User: How does a binder grip a site that mixes exposed methionine, leucine and aromatic side chains with both acidic and basic ones? The target is a DUF3006 domain-containing protein, and the design is a helical minibinder of 77 residues.

Target: MAKEKTVVIVNVGVALQMFRLEDGSFAKVLPDEEVTLPASVLDLPGLRCLIAREEIEVKDDSATNRKIRAEMAKITKPDPWDSKSVKELEDGGEY

Starting design: MLDLDRFGLDDEQQFVVQEYFEFIVRYRRETAGSGGPAEIRRRTREIIRAYVRNLRDQFDDADTERLRRVLVSLVRQ

The predicted pose of the binder on its target:
């Protein structure tokens, strides 16, 4: 019987982060919040993107963070929203 | 107050939009006495960027654009 492993993830960015879990529901992680989850979440595409963008880190596991960032850099398709001007993202307005 | 049904959003879309809107409202309330307008605008933009990235993970480009516009319109109110 393989032992269950967990990881602790932390939102190191400035914004709420959400990513889809295997059951279809959303995880929600506030800035500076640490959440303990099964290690299998590291296969979730949403969480891998967040780690690749350095918005979420696996706490105390720099090797895993570097591995995921490197893997995602090789195969991430361009995100058309990453290069958009602030005005395009905000639809031309101020907040 | 939020009437997300009028935008044609399904339950998942409404949940994500509402969570990010509520996060922005709370951020602005908590920084109203200490943050300058430029800092508030910058953080709001970063929050919207995070939201768009979440949308890209779950929805196609057309739905992502519609959901972006919905959040922006709510924030401008």
């Amino acid at each position: 019987m393989a032992k269950e492993k967990t990881v602790v993830i932390v939102n190191v960015g400035v914004a709420l982060q959400m990513f889809r879990l295997e059951d279809g529901s959303f995880a929600k992680v506030l800035p500076d919040e640490e959440v303990t989850l099964p290690a299998s979440v590291l296969d979730l595409p949403g969480l891998r993107c967040l780690i690749a963008r350095e918005e979420i880190e696996v706490k105390d596991d720099s090797a895993t963070n570097r591995k995921i960032r490197a893997e995602m850099a090789k195969i991430t398709k361009p995100d058309p929203w990453d290069s958009k001007s602030v005005k395009e993202l905000e639809d031309g307005g101020e907040y | 107050m939020l009437d997300l049904d009028r935008f044609g959003l399904d339950d998942e879309q409404q949940f994500v939009v509402q969570e990010y809107f509520e996060f922005i409202v709370r951020y602005r309330r908590e920084t109203a006495g200490s943050g300058g307008p430029a800092e508030i605008r910058r953080r709001t933009r970063e929050i919207i960027r995070a939201y768009v990235r979440n949308l890209r993970d779950q929805f196609d480009d057309a739905d992502t654009e519609r959901l972006r516009r919905v959040l922006v319109s709510l924030v401008r109110q």

Model: It has to cover the nonpolar patches while accommodating the charges. All structures and binding changes here are computed, and none is confirmed by measurement.

User: The first step is R26H, in binder helix 1, where the arginine only grazes target L30. Should I expect a boost in binding?

Model: No, expect no change. H26 makes no lasting contact, so the position seems peripheral. The starting design remains the running best, which only an improvement replaces.

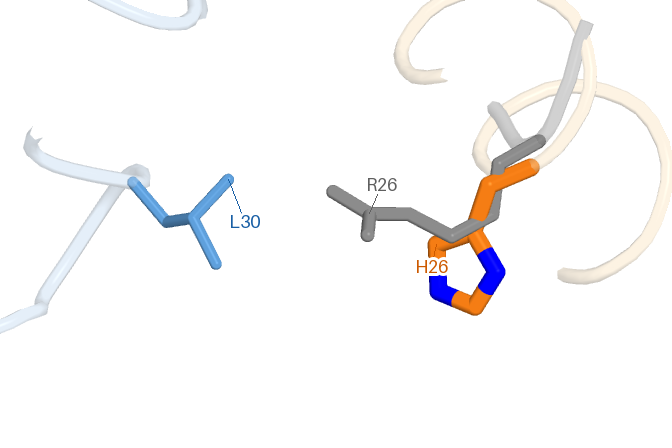
R26H beside target L30, with the old side chain gray, the new one orange and the target blue. Dashes in these pictures mark polar contacts in a single prediction; the text counts only contacts that most of the models share.

User: In helix 2, binder R56 forms a salt bridge with target D79, touches P80 and W81, and sits near the positive K77. Does R56I diminish binding?

Model: No, predicted binding is undiminished. I56 keeps only target W81; relief from charge repulsion may offset the lost salt bridge.

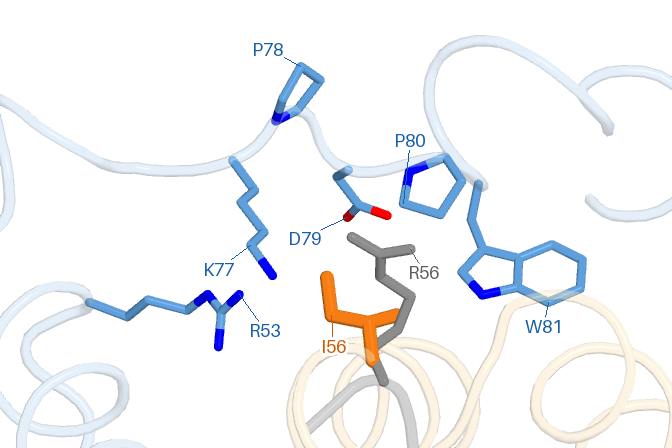
R56I with target K77, D79, P80 and W81.

User: Binder Y20 lies against target L16 and M18 and hydrogen-bonds to the L16 backbone. Binder R45 touches target V86 and pairs with E90. How does Y20M/R45S affect recognition?

Model: Modelled recognition looks essentially the same. M20 only brushes its neighbours, and S45 keeps target V86. New contacts elsewhere, including binder F7 against target Y95, may compensate.

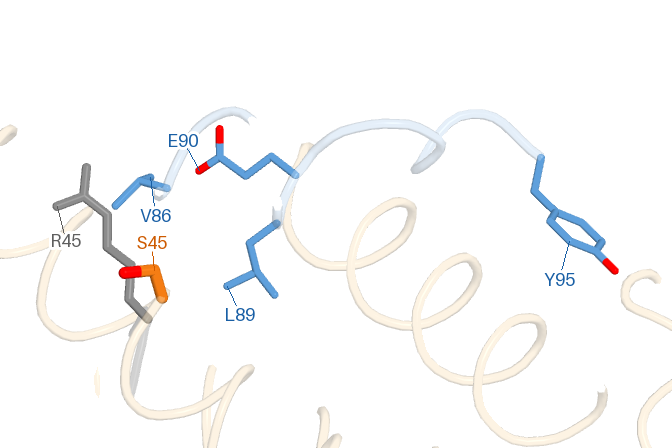
R45S with target V86, L89, E90 and Y95.

User: Binder R28 rests on target Y95. Does R28H lose or gain affinity?

Model: Neither is predicted. H28 has no stable partner, which suggests that the arginine's contact contributes little.

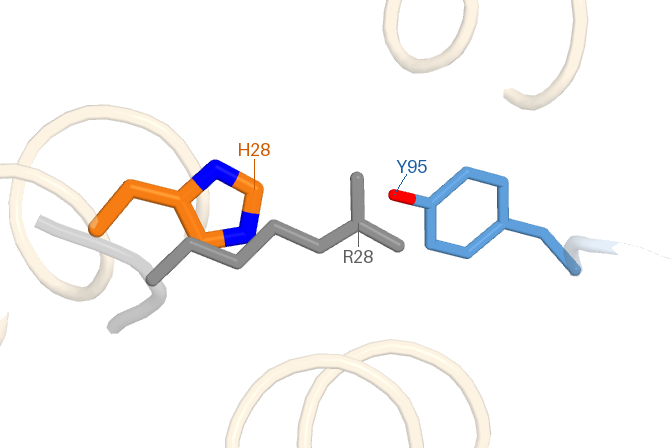
R28H with target Y95.

User: Binder R41 and T44 touch target E94 and Y95, respectively. Does R41D/T44E still hold on as well?

Model: Yes, just as well in the prediction. Neither acid engages the target's acidic tail, and other binder contacts with Y95 lapse, so the grip there seems partly dispensable.

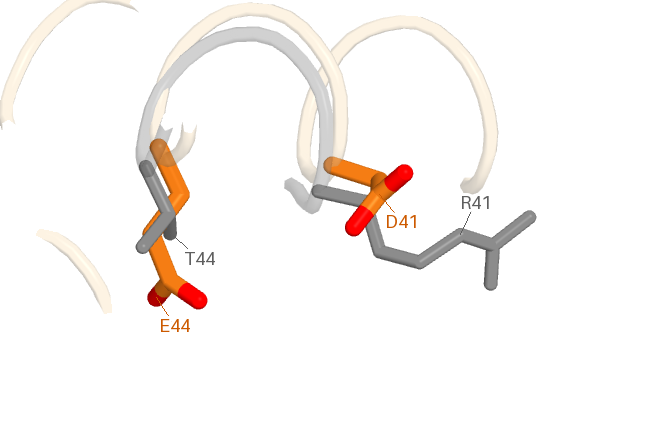
R41D/T44E, with the old binder laid onto the new pose.

User: Binder R49 touches target L89, while R68, in helix 3, meets target W81 and L89 and bonds to the latter's backbone. Should I expect R49M/R68N to boost binding?

Model: No, expect no change. M49 settles against target D82 and V86, and N68 hydrogen-bonds to target E88, apparently an even trade.

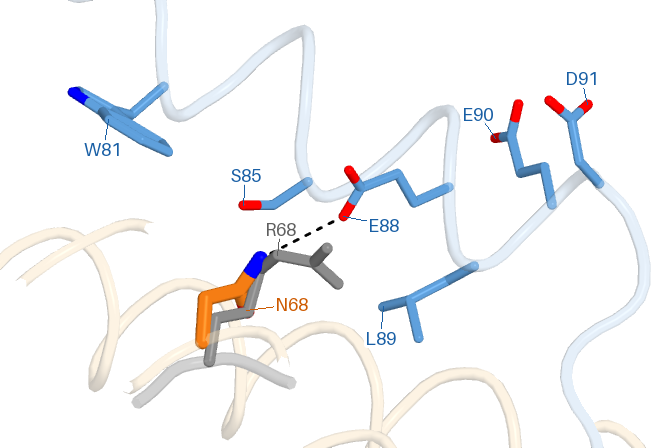
R68N with target W81, E88 and L89.

User: Binder E12 pairs with target R20, and E19 with target K28 while touching M18. Binder F23 nestles among target A15, L16, L30 and P31, and R41 meets target E94. Is binding diminished in E12Y/E19D/F23V/R41M?

Model: Yes, predicted binding is greatly diminished, and no reliable bound arrangement emerges. Disturbing salt bridges and aromatic packing together may be responsible, but this step cannot single out one mutation.

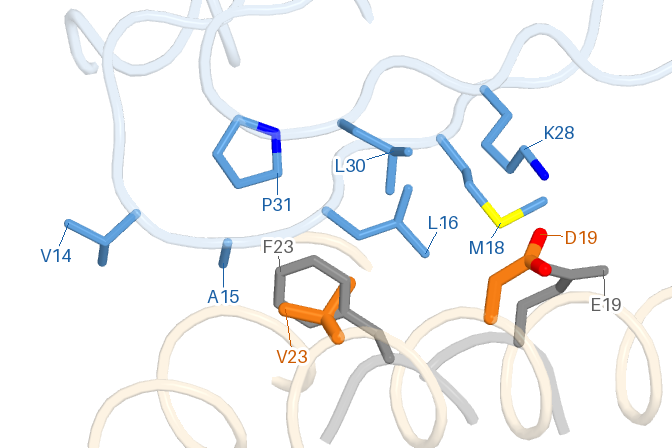
F23V/E19D with target A15, L16, M18, K28, L30 and P31.

User: How does Y20H alone affect recognition, given the tyrosine's packing against target L16 and M18 and its backbone hydrogen bond?

Model: Predicted recognition improves, and Y20H joins the running best. H20 touches target L16 without the hydrogen bond. A smaller ring may fit more comfortably, though the contacts do not explain the gain.

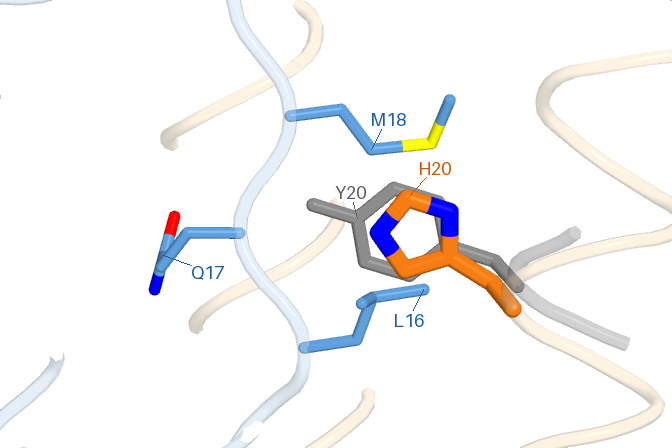
Y20H with target L16, Q17 and M18.

User: In this running best, binder T44 and D63 have no consistent target partners. Does T44V/D63S lose or gain affinity?

Model: Neither, as computed. V44 reaches target Y95, evidently to little effect, and S63 stays unengaged.

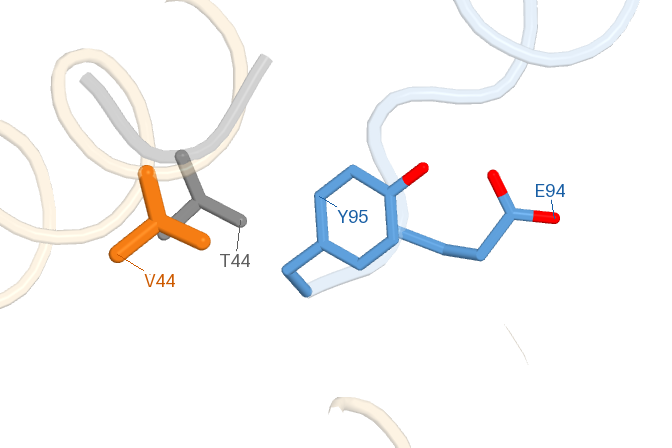
T44V with target E94 and Y95.

User: F23L replaces the binder ring lying among target A15, L16, L30 and P31. Does this variant hold on as well?

Model: No, it is predicted to hold on far less well, and cannot be placed on the target with confidence. Leucine is also hydrophobic, so this patch probably needs phenylalanine's size and flat face. That also fits the earlier variant containing F23V.

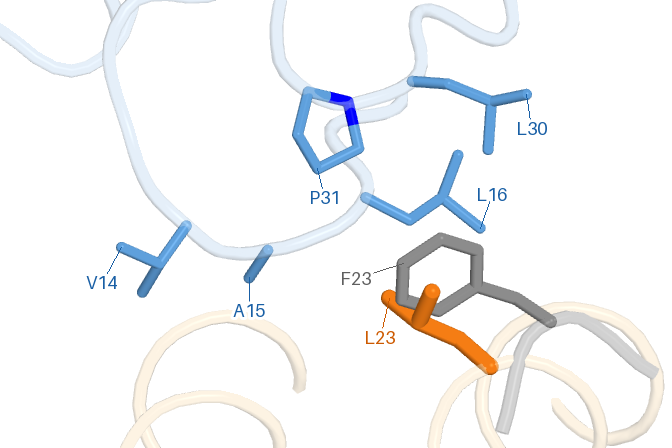
F23L with target A15, L16, L30 and P31.

User: Binder V72, in helix 3, currently makes no lasting contact. Should I expect a boost from V72T?

Model: No, expect no change. The similarly sized T72 touches target Y95, another tail contact that seems to add little.

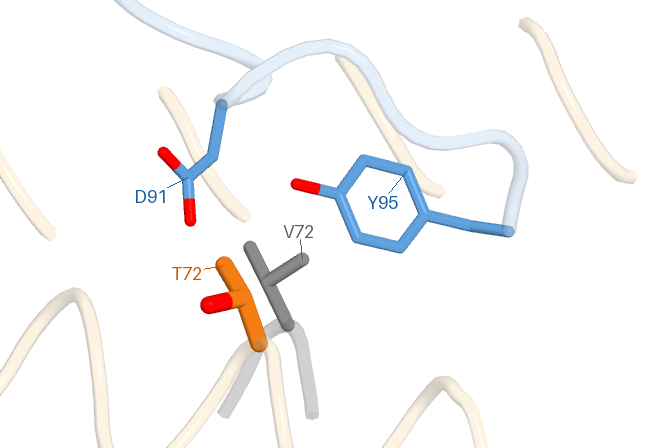
V72T with target D91 and Y95.

User: In helix 2, binder Y51 has no regular partner. Binder R53 pairs with target E55 but presses against the target's own R53. Is binding diminished in Y51T/R53L?

Model: No, predicted binding is enhanced, and both mutations carry forward. T51 grazes target A15, L53 lies against target R53, and binder N54 gains packing with target Q17 and M18. Removing repulsion between the arginines plausibly outweighs the lost salt bridge, although neither mutation is tested alone.

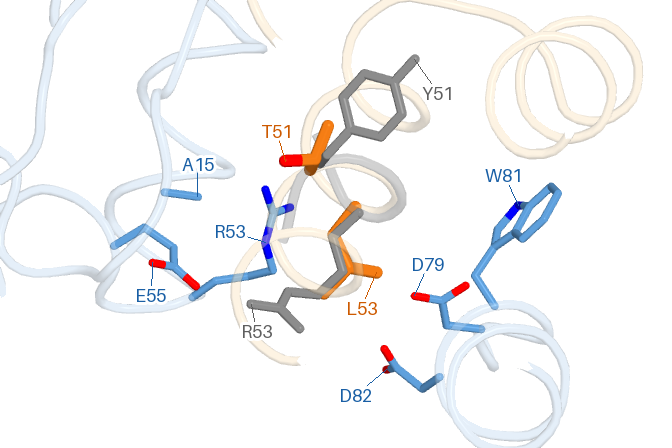
Y51T/R53L with target A15, R53 and E55.

User: Binder S73, in helix 3, lacks a stable target contact. What does S73L do to recognition?

Model: Modelled recognition looks essentially the same. L73 also finds no partner, so its extra nonpolar surface probably goes unused.

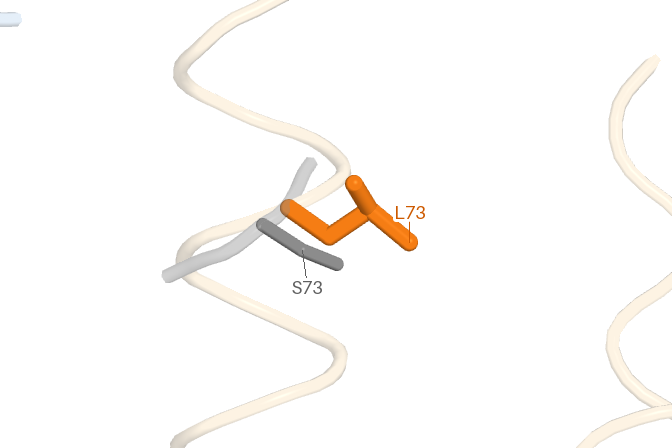
S73L, with no target residue close enough to draw.

User: Binder N54 sits against target Q17 and M18, hydrogen-bonding to Q17 and the M18 backbone. Does N54I lose or gain affinity?

Model: It loses a great deal of predicted affinity. I54 still touches target Q17, but its side chain cannot form hydrogen bonds. This target strand likely needs a polar partner.

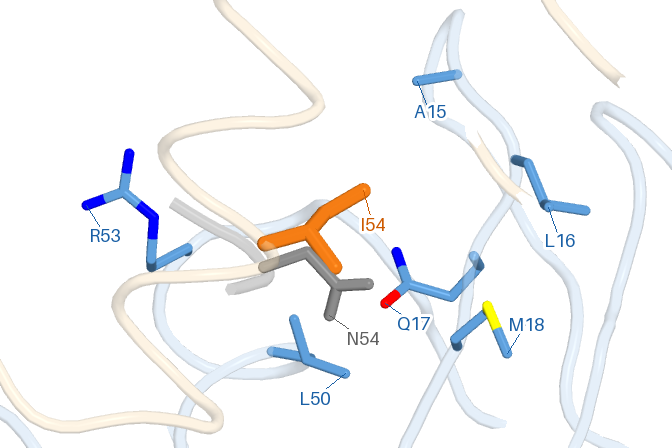
N54I with target Q17 and M18.

User: Binder R56 now touches target D79 and W81, pairing with D79 near the positive target R53. With R56I on this running best, does the binder hold on as well?

Model: No, it is predicted to hold on less well. I56 makes only a hydrogen bond from its backbone to target K77, and binder R49 switches its salt bridge from target D82 to D79. The same mutation is neutral in the starting design, where it retains target W81, so its cost seems to depend on the surrounding interface.

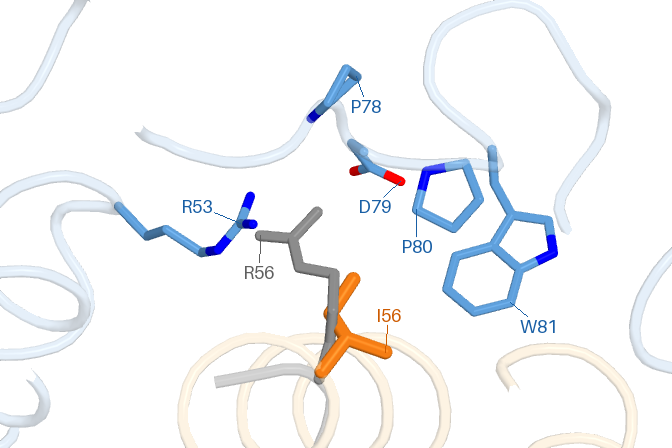
R56I with target R53, D79 and W81.

User: Binder T44 touches target Y95, I48 touches target L89 and Y95, L55 has no steady partner, and Q58 meets target F26. Should I expect T44V/I48L/L55I/Q58N to boost binding?

Model: Yes, a boost is predicted, and all four enter the running best. V44 and L48 rest on target Y95, and I55 stays unengaged. N58 keeps target F26, hydrogen-bonds to the M18 backbone, and bonds through its own backbone to target R20. Those bonds are a plausible cause, but the step does not isolate them.

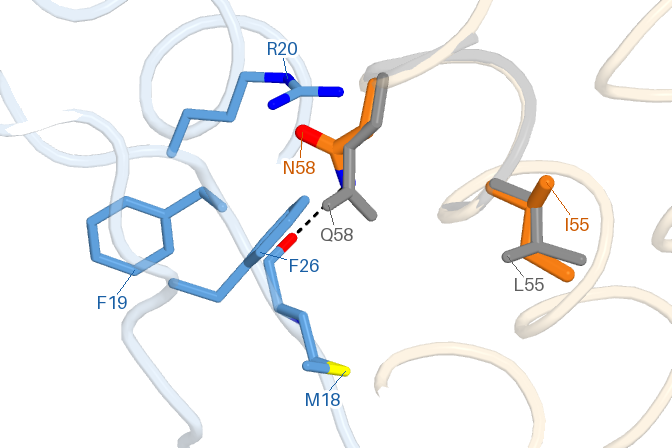
Q58N/L55I with target M18, F19, R20 and F26.

User: Binder R49 bonds to the backbone of target D82 and touches V86 and L89, while binder E65 lies against target W81. How does R49N/E65R affect recognition?

Model: Predicted recognition is essentially the same, so neither is kept. N49 hydrogen-bonds to target S85, perhaps replacing the lost bond, and R65 keeps target W81 despite the reversed charge.

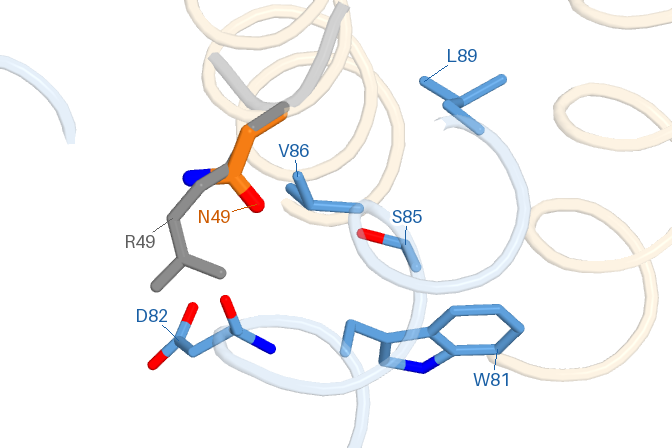
R49N with target D82, S85, V86 and L89.

User: Which design is best overall?

Model: The one carrying Y20H/T44V/I48L/Y51T/R53L/L55I/Q58N. It is predicted to bind far better than the start, with a confidently modelled interface.

Final design: MLDLDRFGLDDEQQFVVQEHFEFIVRYRRETAGSGGPAEIRRRVREILRATVLNIRDNFDDADTERLRRVLVSLVRQ

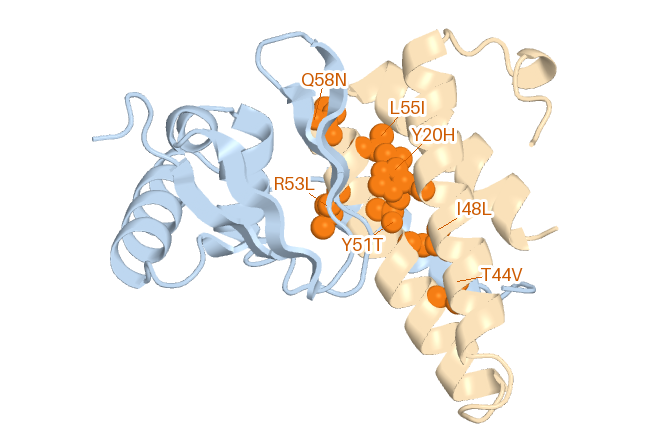
The final complex, with the target pale blue, the binder pale orange and side chains that differ from the start as orange spheres.

User: What does this target want from a binder?

Model: The predictions favor two anchors: phenylalanine at binder position 23, covering target A15, L16, L30 and P31, and asparagine at 54, hydrogen-bonding to target Q17 and the M18 backbone. They also favor histidine over tyrosine at 20 and, in the improved interface, arginine at 56 beside target D79 and W81.

Uncharged leucine at binder position 53 and hydrogen-bonding asparagine at 58 look useful, though each arrives with other mutations. Binder F15 and V16 cover target M18 and F26, while E12 and E19 pair with target R20 and K28, but none of these is tested alone.

The predictions argue against aliphatic replacements at either anchor and, less firmly, against a positive charge at binder position 53. Merely adding a contact with target Y95 brings little expected gain.